# Editing a minibinder against a Pedobacter sigma-70 factor

Target, RNA polymerase sigma-70 factor from Pedobacter (possibly a single domain): MPVYSNFSDEELTVLLKQEDQIAFTEIYNRYWAEMYYHTFRMLRDEDSSKDVVQDVFSTLWLKSASLNVSTKLSGHLYISVRNKVLNLVAQNKVRNDYLSSVAAFITESTNDASVFDEQQILDLVEAEIQKLPPRMKEIFELSRKDNLSHKEIAKKLNISDQTVKKQVQNALKIIKNRLPMVESGIFVLIFLR

Starting binder: MPMTYSEIIEKIENALIDVQDEIKVALRAEPSDENDERLDQLYEIDMALVQALLYYIAKKAAQ

Structure prediction before any mutation:
């Protein structure tokens, strides 16, 4: 239906609150693949991911008349998927089939580090920082260790703000991608502090 | 000092709360290339933390 495909998310949301099935179908078609992608990256299991996404959209429809979306629709859907995943984990509904599969996959991909040690993660991160290209390493260390803003780094090194921003982003991607999956999550935790 | 699995899980759960708050702030901000990149980074961080949480919950259960 080309008419609904031209509507904004806000317009579709207004129609959805009036229980318009065509608006729901357009929202579903617009966002299902993206929500499945996000969920699969969390769960790494196709069937569980389809179930979560289906449940989120079913809930969106069933509660459509009372819907109060204070943020972008895409963000509402992401948070709904994310919270559904976390609730399944808390209720142990992912426990037997999925957790065994995830643990086996991660264990095969990493040295079986049976105990998390924040200092060991910091040592891994530092080793990866040392492997960065020299200019990128310098920029990343000024950002991380000296807490300089991108503008301050740009002034210090006589380069553009955009170059600093890109080099910091690239450094983060390189470090995250070279760490095992679990350690990349912990790296993110440490970096945010 | 090595952390227990329970301590690691708690740190990840707290980080997930903080990241969700930052996602909500980014979703309310005016659209811009900078804000869109921030939001993409926050989603990547959030998804990685969820994966880490699942891993450590599985490791704790296998003790």
């Amino acid at each position: 239906m080309p008419v609904y495909s031209n509507f904004s998310d806000e317009e579709l949301t207004v129609l959805l609150k009036q229980e318009d099935q065509i608006a729901f179908t357009e929202i579903y078609n617009r966002y299902w693949a993206e929500m499945y992608y996000h969920t699969f990256r969390m769960l790494r299991d196709e069937d569980s991911s389809k179930d979560v996404v289906q449940d989120v959209f079913s809930t969106l429809w069933l509660k459509s008349a009372s819907l109060n979306v204070s943020t972008k629709l895409s963000g509402h859907l992401y948070i709904s998927v994310r919270n559904k995943v976390l609730n399944l984990v808390a209720q142990n509904k992912v426990r037997n089939d999925y957790l065994s599969s995830v643990a086996a996959f991660i264990t095969e991909s990493t040295n079986d580090a049976s105990v998390f040690d924040e200092q060991q993660i910091l040592d891994l991160v530092e080793a990866e920082i040392q492997k960065l290209p020299p200019r990128m390493k310098e920029i990343f260390e000024l950002s991380r260790k000296d807490n300089l803003s991108h503008k301050e780094i740009a002034k210090k090194l006589n380069i553009s703000d955009q170059t600093v921003k890109k080099q910091v982003q690239n450094a983060l991607k390189i470090i995250k991608n070279r760490l095992p999956m679990v350690e990349s999550g912990i790296f993110v935790l440490i970096f945010l502090r | 000092m090595p952390m227990t699995y329970s301590e690691i899980i708690e740190k990840i759960e707290n980080a997930l709360i903080d990241v969700q708050d930052e996602i909500k702030v980014a979703l309310r901000a005016e659209p811009s290339d900078e804000n869109d990149e921030r939001l993409d980074q926050l989603y990547e961080i959030d998804m990685a933390l969820v994966q880490a949480l699942l891993y450590y919950i599985a490791k704790k259960a296998a003790q």

All structures here were modeled rather than measured, so every effect on binding is a prediction.

## Step 1: Tyrosine in place of Val50

Tyrosine in place of the binder's Val50 was strongly disfavored by the calculation, leaving the starting design as the parent. Valine, in helix 2, had rested against target Met42, whereas tyrosine yielded no reliable binding arrangement. The aromatic ring probably needed more room than this site offered.

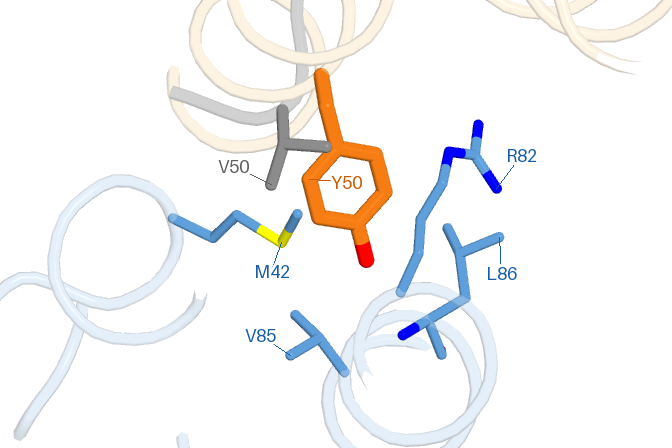
Tyrosine (orange, new) in place of Val50 (gray, old), with target Met42, Arg82, Val85 and Leu86 in blue. Throughout, dashed lines are the polar contacts of just the one model drawn; the text goes by what most predictions agree on, which may be fewer bonds.

## Step 2: Aspartate in place of Glu37

Aspartate in place of Glu37 made no appreciable difference in silico and was not kept. The shorter acid, in helix 2, exchanged a hydrogen bond to target Gln169 for packing and a salt bridge with target Lys165. Binder Gln51 also lost contact with target Met42.

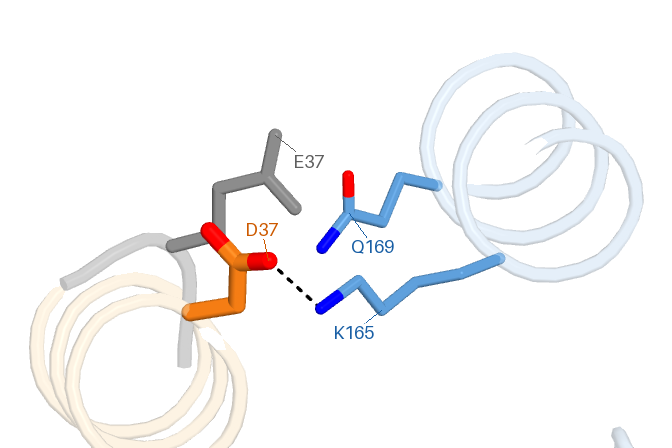
Aspartate in place of Glu37, with target Lys165 and Gln169.

## Step 3: Isoleucine in place of Leu54

Isoleucine in place of Leu54 outperformed the parent in silico and was carried forward. This helix 2 position kept its contact with target Val89 and traded target Leu99 for Val102. Both side chains are hydrophobic and equal in size, so branching nearer the backbone may have suited the two valines better.

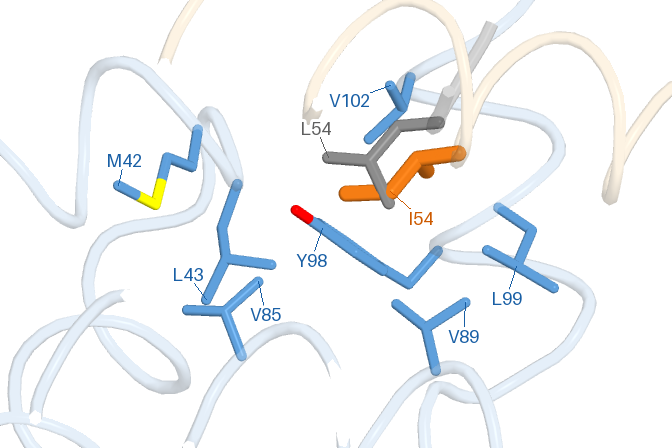
Isoleucine in place of Leu54, with target residues including Val89, Leu99 and Val102.

## Step 4: Valine in place of Ile23

Valine in place of Ile23 was predicted to be very harmful and was dropped. Isoleucine, in helix 1, had only grazed target Tyr78 and Ile79, and valine made no consistent contact. So small a loss hardly explains the result, though the missing carbon may have supported the binder's own packing.

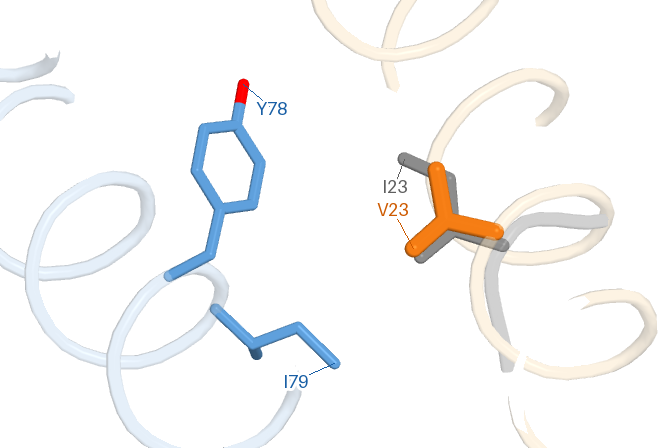
Valine in place of Ile23, with target Tyr78 and Ile79.

## Step 5: Aspartate in place of Glu44

The calculation was indifferent to aspartate in place of Glu44, and the parent stood. Either acid formed a salt bridge from helix 2 to target Arg41, suggesting that the pairing tolerated both lengths. Binder Tyr55 gained a contact with target Val182.

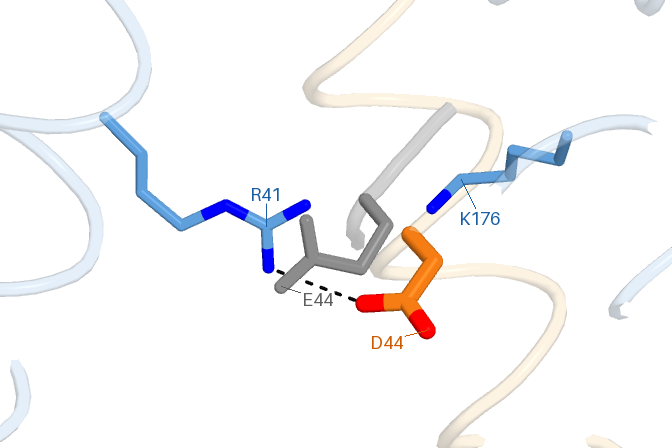
Aspartate in place of Glu44, with target Arg41 and Lys176.

## Step 6: Tyrosine in place of Lys24

Tyrosine in place of Lys24 was predicted to be harmless but brought no gain, so it was set aside. In helix 1, the ring lay against target Ile79 as lysine had, presumably replacing the nonpolar surface of lysine's carbon chain.

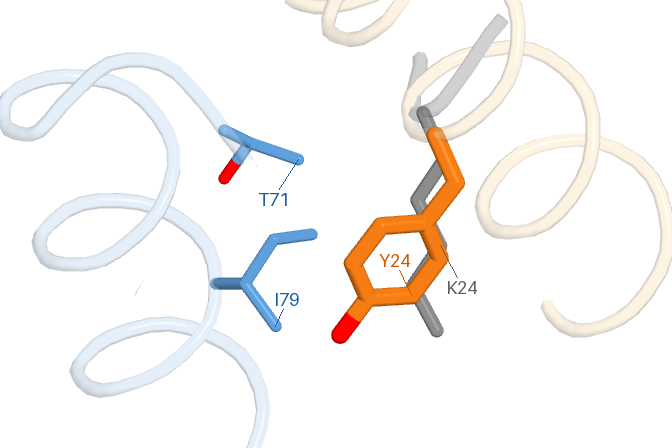
Tyrosine in place of Lys24, with target Thr71 and Ile79.

## Step 7: Isoleucine in place of Tyr56

Isoleucine in place of Tyr56 matched the parent in silico and was not adopted. A glancing contact from helix 2 to target Phe116 became firmer hydrophobic packing. Binder Lys11 and Tyr55 also reached target Leu189 and Val182, respectively, without evident benefit.

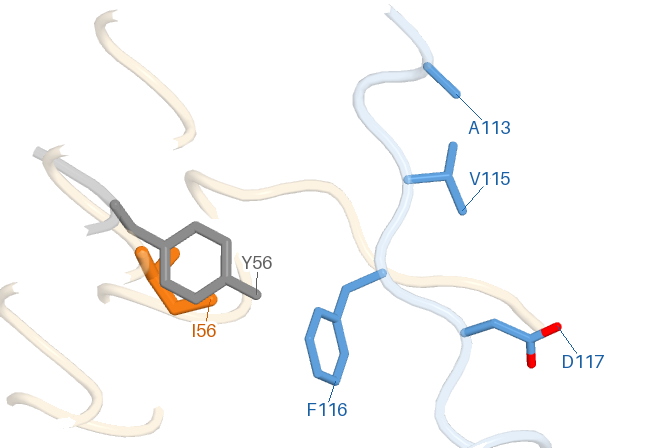
Isoleucine in place of Tyr56, with target Ala113, Val115, Phe116 and Asp117.

## Step 8: Glutamine in place of Ala48

Glutamine in place of Ala48 was neither favored nor disfavored, and alanine stayed. Alanine, in helix 2, had brushed target Met181, Val182 and Gly185, while the longer glutamine settled against Val182. Binder Ile45 gained target Gly185 and binder Gln51 lost target Met42, changes that may have offset each other.

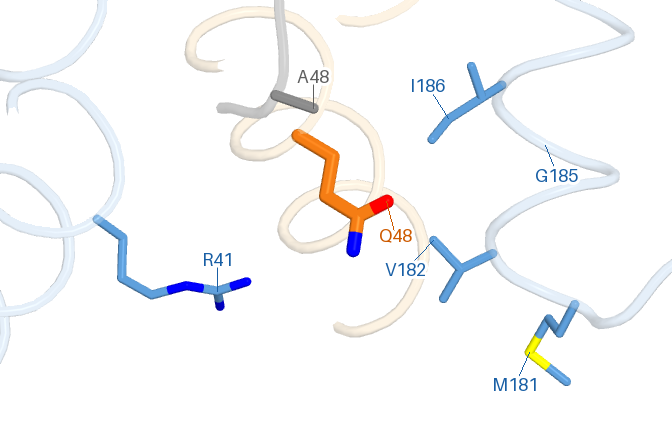
Glutamine in place of Ala48, with target residues including Met181, Val182 and Gly185.

## Step 9: Leucine in place of Glu37

Leucine in place of Glu37 was computed to be neutral and was not retained. In this parent, the glutamate paired with target Lys173, while uncharged leucine found no regular partner. The salt bridge apparently contributed little, as is common where water competes for the charges.

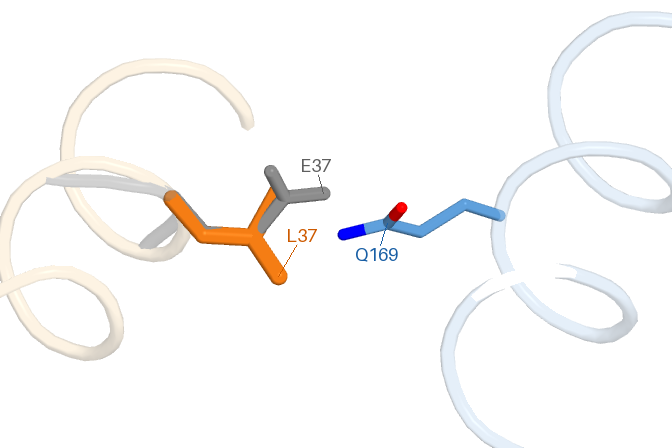
Leucine in place of Glu37, with target Gln169 and the old binder overlaid on the new pose.

## Step 10: Alanine in place of Lys11

With alanine in place of Lys11, the prediction hardly moved, and the parent remained. Helix 1 lost a salt bridge to target Glu118, and alanine only skimmed target Val188. The binder shifted and its Gln51 met target Phe105, which may have compensated.

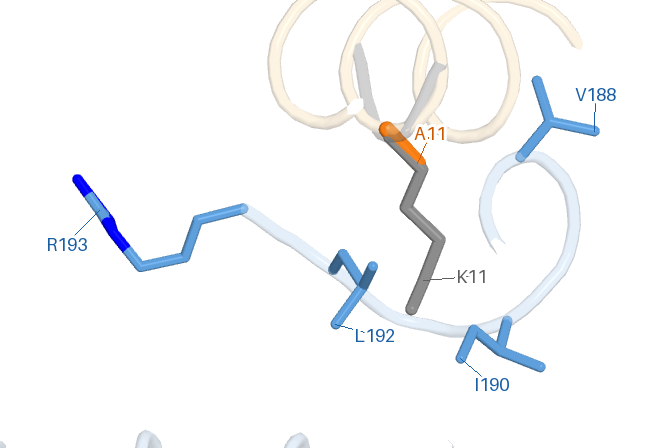
Alanine in place of Lys11, with target Val188, Ile190, Leu192 and Arg193 and the old binder overlaid on the new pose.

## Step 11: Serine in place of Met47, proline in place of Ile54

Serine in place of Met47, together with proline in place of Ile54, underperformed in silico, and both were discarded. Methionine had packed against target His38, Arg41, Met42 and Tyr78, but small, polar serine only grazed the last three. Proline kept target Val89 and exchanged Val102 for Tyr98. Lost packing and proline's tendency to disrupt helix 2 were both plausible causes, and the step could not separate them.

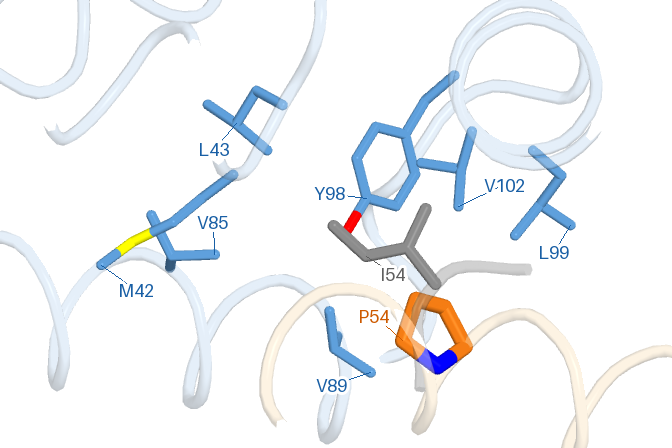
Proline in place of Ile54, with target residues including Val89, Tyr98 and Val102.

## Step 12: Arginine in place of Lys24

Arginine in place of Lys24 had no clear predicted effect and was left out. Like lysine and tyrosine, it leaned on target Ile79, suggesting that nonpolar surface mattered more here than charge. Binder Lys11 picked up target Leu189.

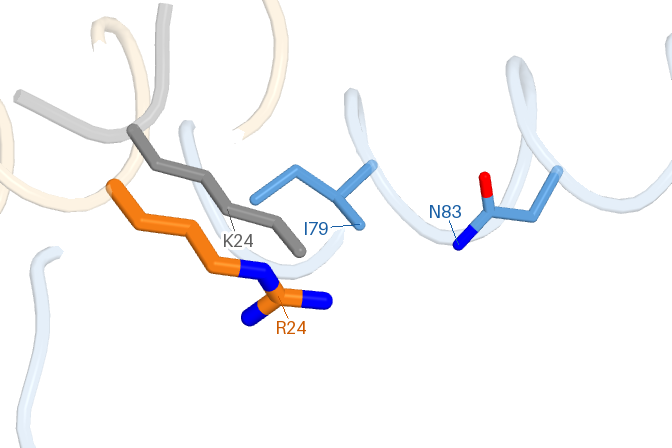
Arginine in place of Lys24, with target Ile79 and Asn83.

## Step 13: Arginine in place of Glu22, aspartate in place of Glu37

Arginine in place of Glu22 and aspartate in place of Glu37 jointly drew level with the parent in silico, and neither was kept. Glu22, in helix 1, had lacked a stable target contact, and arginine just reached target Leu189 and Leu192. Aspartate lost the salt bridge to target Lys173, again suggesting that this pairing was dispensable.

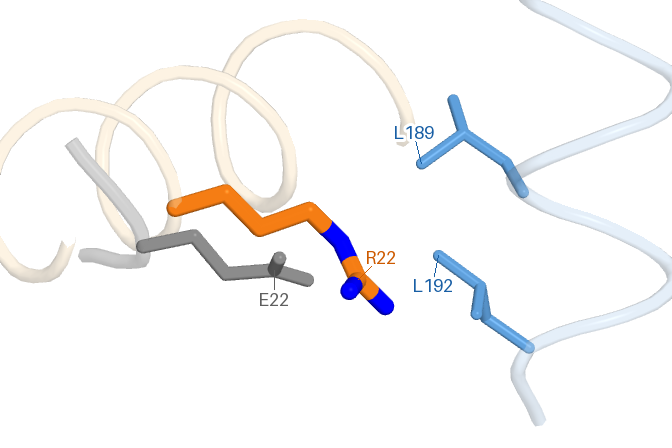
Arginine in place of Glu22, with target Leu189 and Leu192.

## Step 14: Leucine in place of Gln20

The calculation favored leucine in place of Gln20, and this design became the parent. Leucine gave up a hydrogen bond from helix 1 to target Arg82, still packed against that residue, and added target Ile79. Covering isoleucine and arginine's carbon chain was probably worth more than the polar bond.

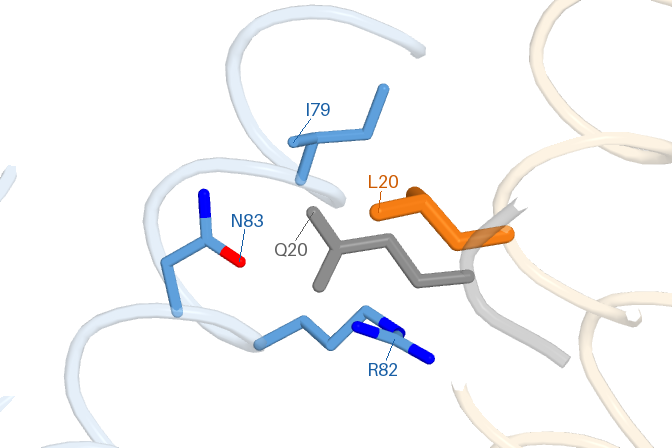
Leucine in place of Gln20, with target Ile79, Arg82 and Asn83.

## Step 15: Phenylalanine in place of Leu49, arginine in place of Tyr55

Phenylalanine in place of Leu49, combined with arginine in place of Tyr55, underperformed badly in silico and was rejected. In helix 2, leucine had lightly touched target Gly185 and Val188, and tyrosine had packed against target Ile106. The binder took a different pose in which neither new residue held a contact. Extra bulk at 49 or charge beside a hydrophobic partner at 55 could have been responsible.

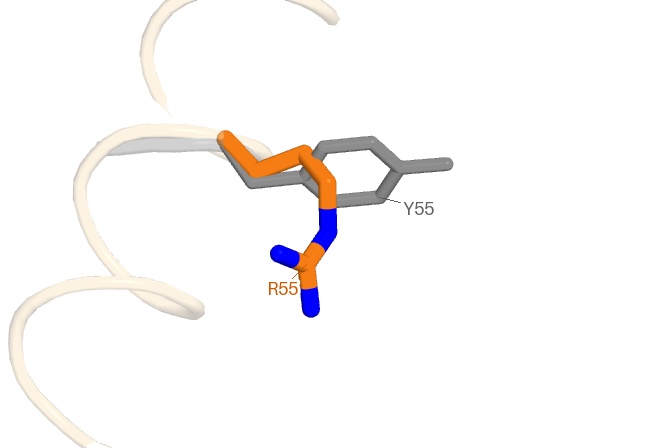
Arginine in place of Tyr55, with the old binder overlaid on the new pose and no target residue near enough to draw.

## Step 16: Isoleucine in place of Met47 and Val50

Isoleucine in place of both Met47 and Val50 was predicted to be helpful, and the pair was kept. Ile47 retained target His38, Arg41 and Met42 but lost Tyr78, while Ile50 retained target Met42 but lost Leu86. The contacts did not explain the gain, and neither edit could be credited alone. The two compact hydrophobic side chains may have fitted more snugly around target Met42.

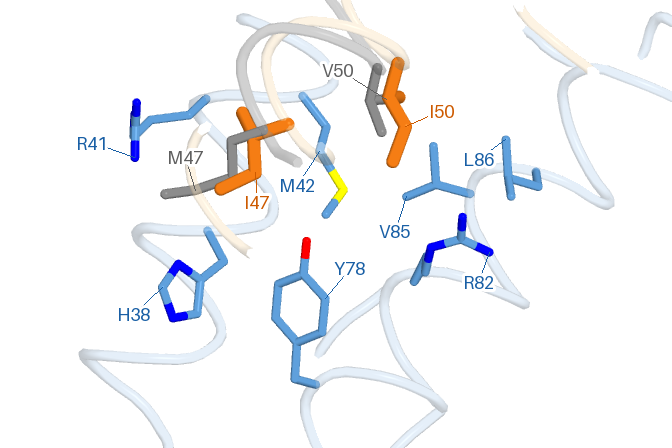
Isoleucine in place of Met47 and Val50, with target residues including His38, Arg41, Met42, Tyr78 and Leu86.

## The resulting design

The best design carried Leu20, Ile47, Ile50 and Ile54. It far outperformed the starting binder in silico, with a confidently modeled interface.

Final binder: MPMTYSEIIEKIENALIDVLDEIKVALRAEPSDENDERLDQLYEIDIALIQALIYYIAKKAAQ

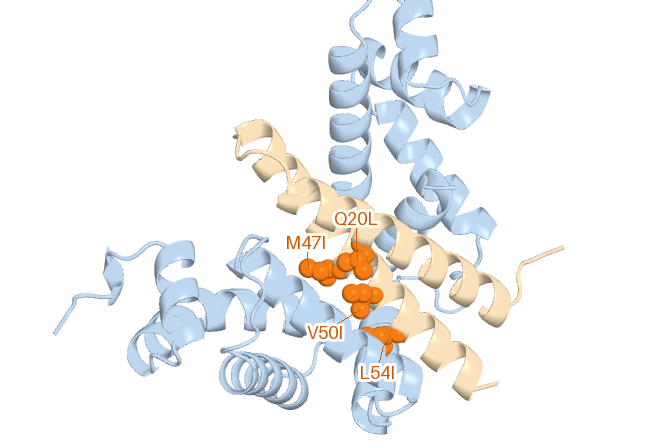
The final complex, with the target pale blue, the binder pale orange and the changed side chains as orange spheres.

## What the target wants

The predictions favored medium-sized aliphatic side chains: leucine at binder position 20 against target Ile79 and Arg82, isoleucines at 47 and 50 around target Met42, and isoleucine at 54 against target Val89 and Val102.

Polar contacts accompanied this packing. Binder Asp46 bonded to target Tyr78 and Arg82, and binder Gln51 to the backbone of target Arg41, though neither was edited. Either acid served at 44 opposite target Arg41. Binder positions 11, 24, 37, 48 and 56 tolerated the substitutions tried, without gain.

The calculations argued strongly against tyrosine at 50, valine at 23, and phenylalanine at 49 combined with arginine at 55. Serine at 47 with proline at 54 was also disfavored. Overall, the predictions favored modest changes in hydrophobic shape over rearranged salt bridges.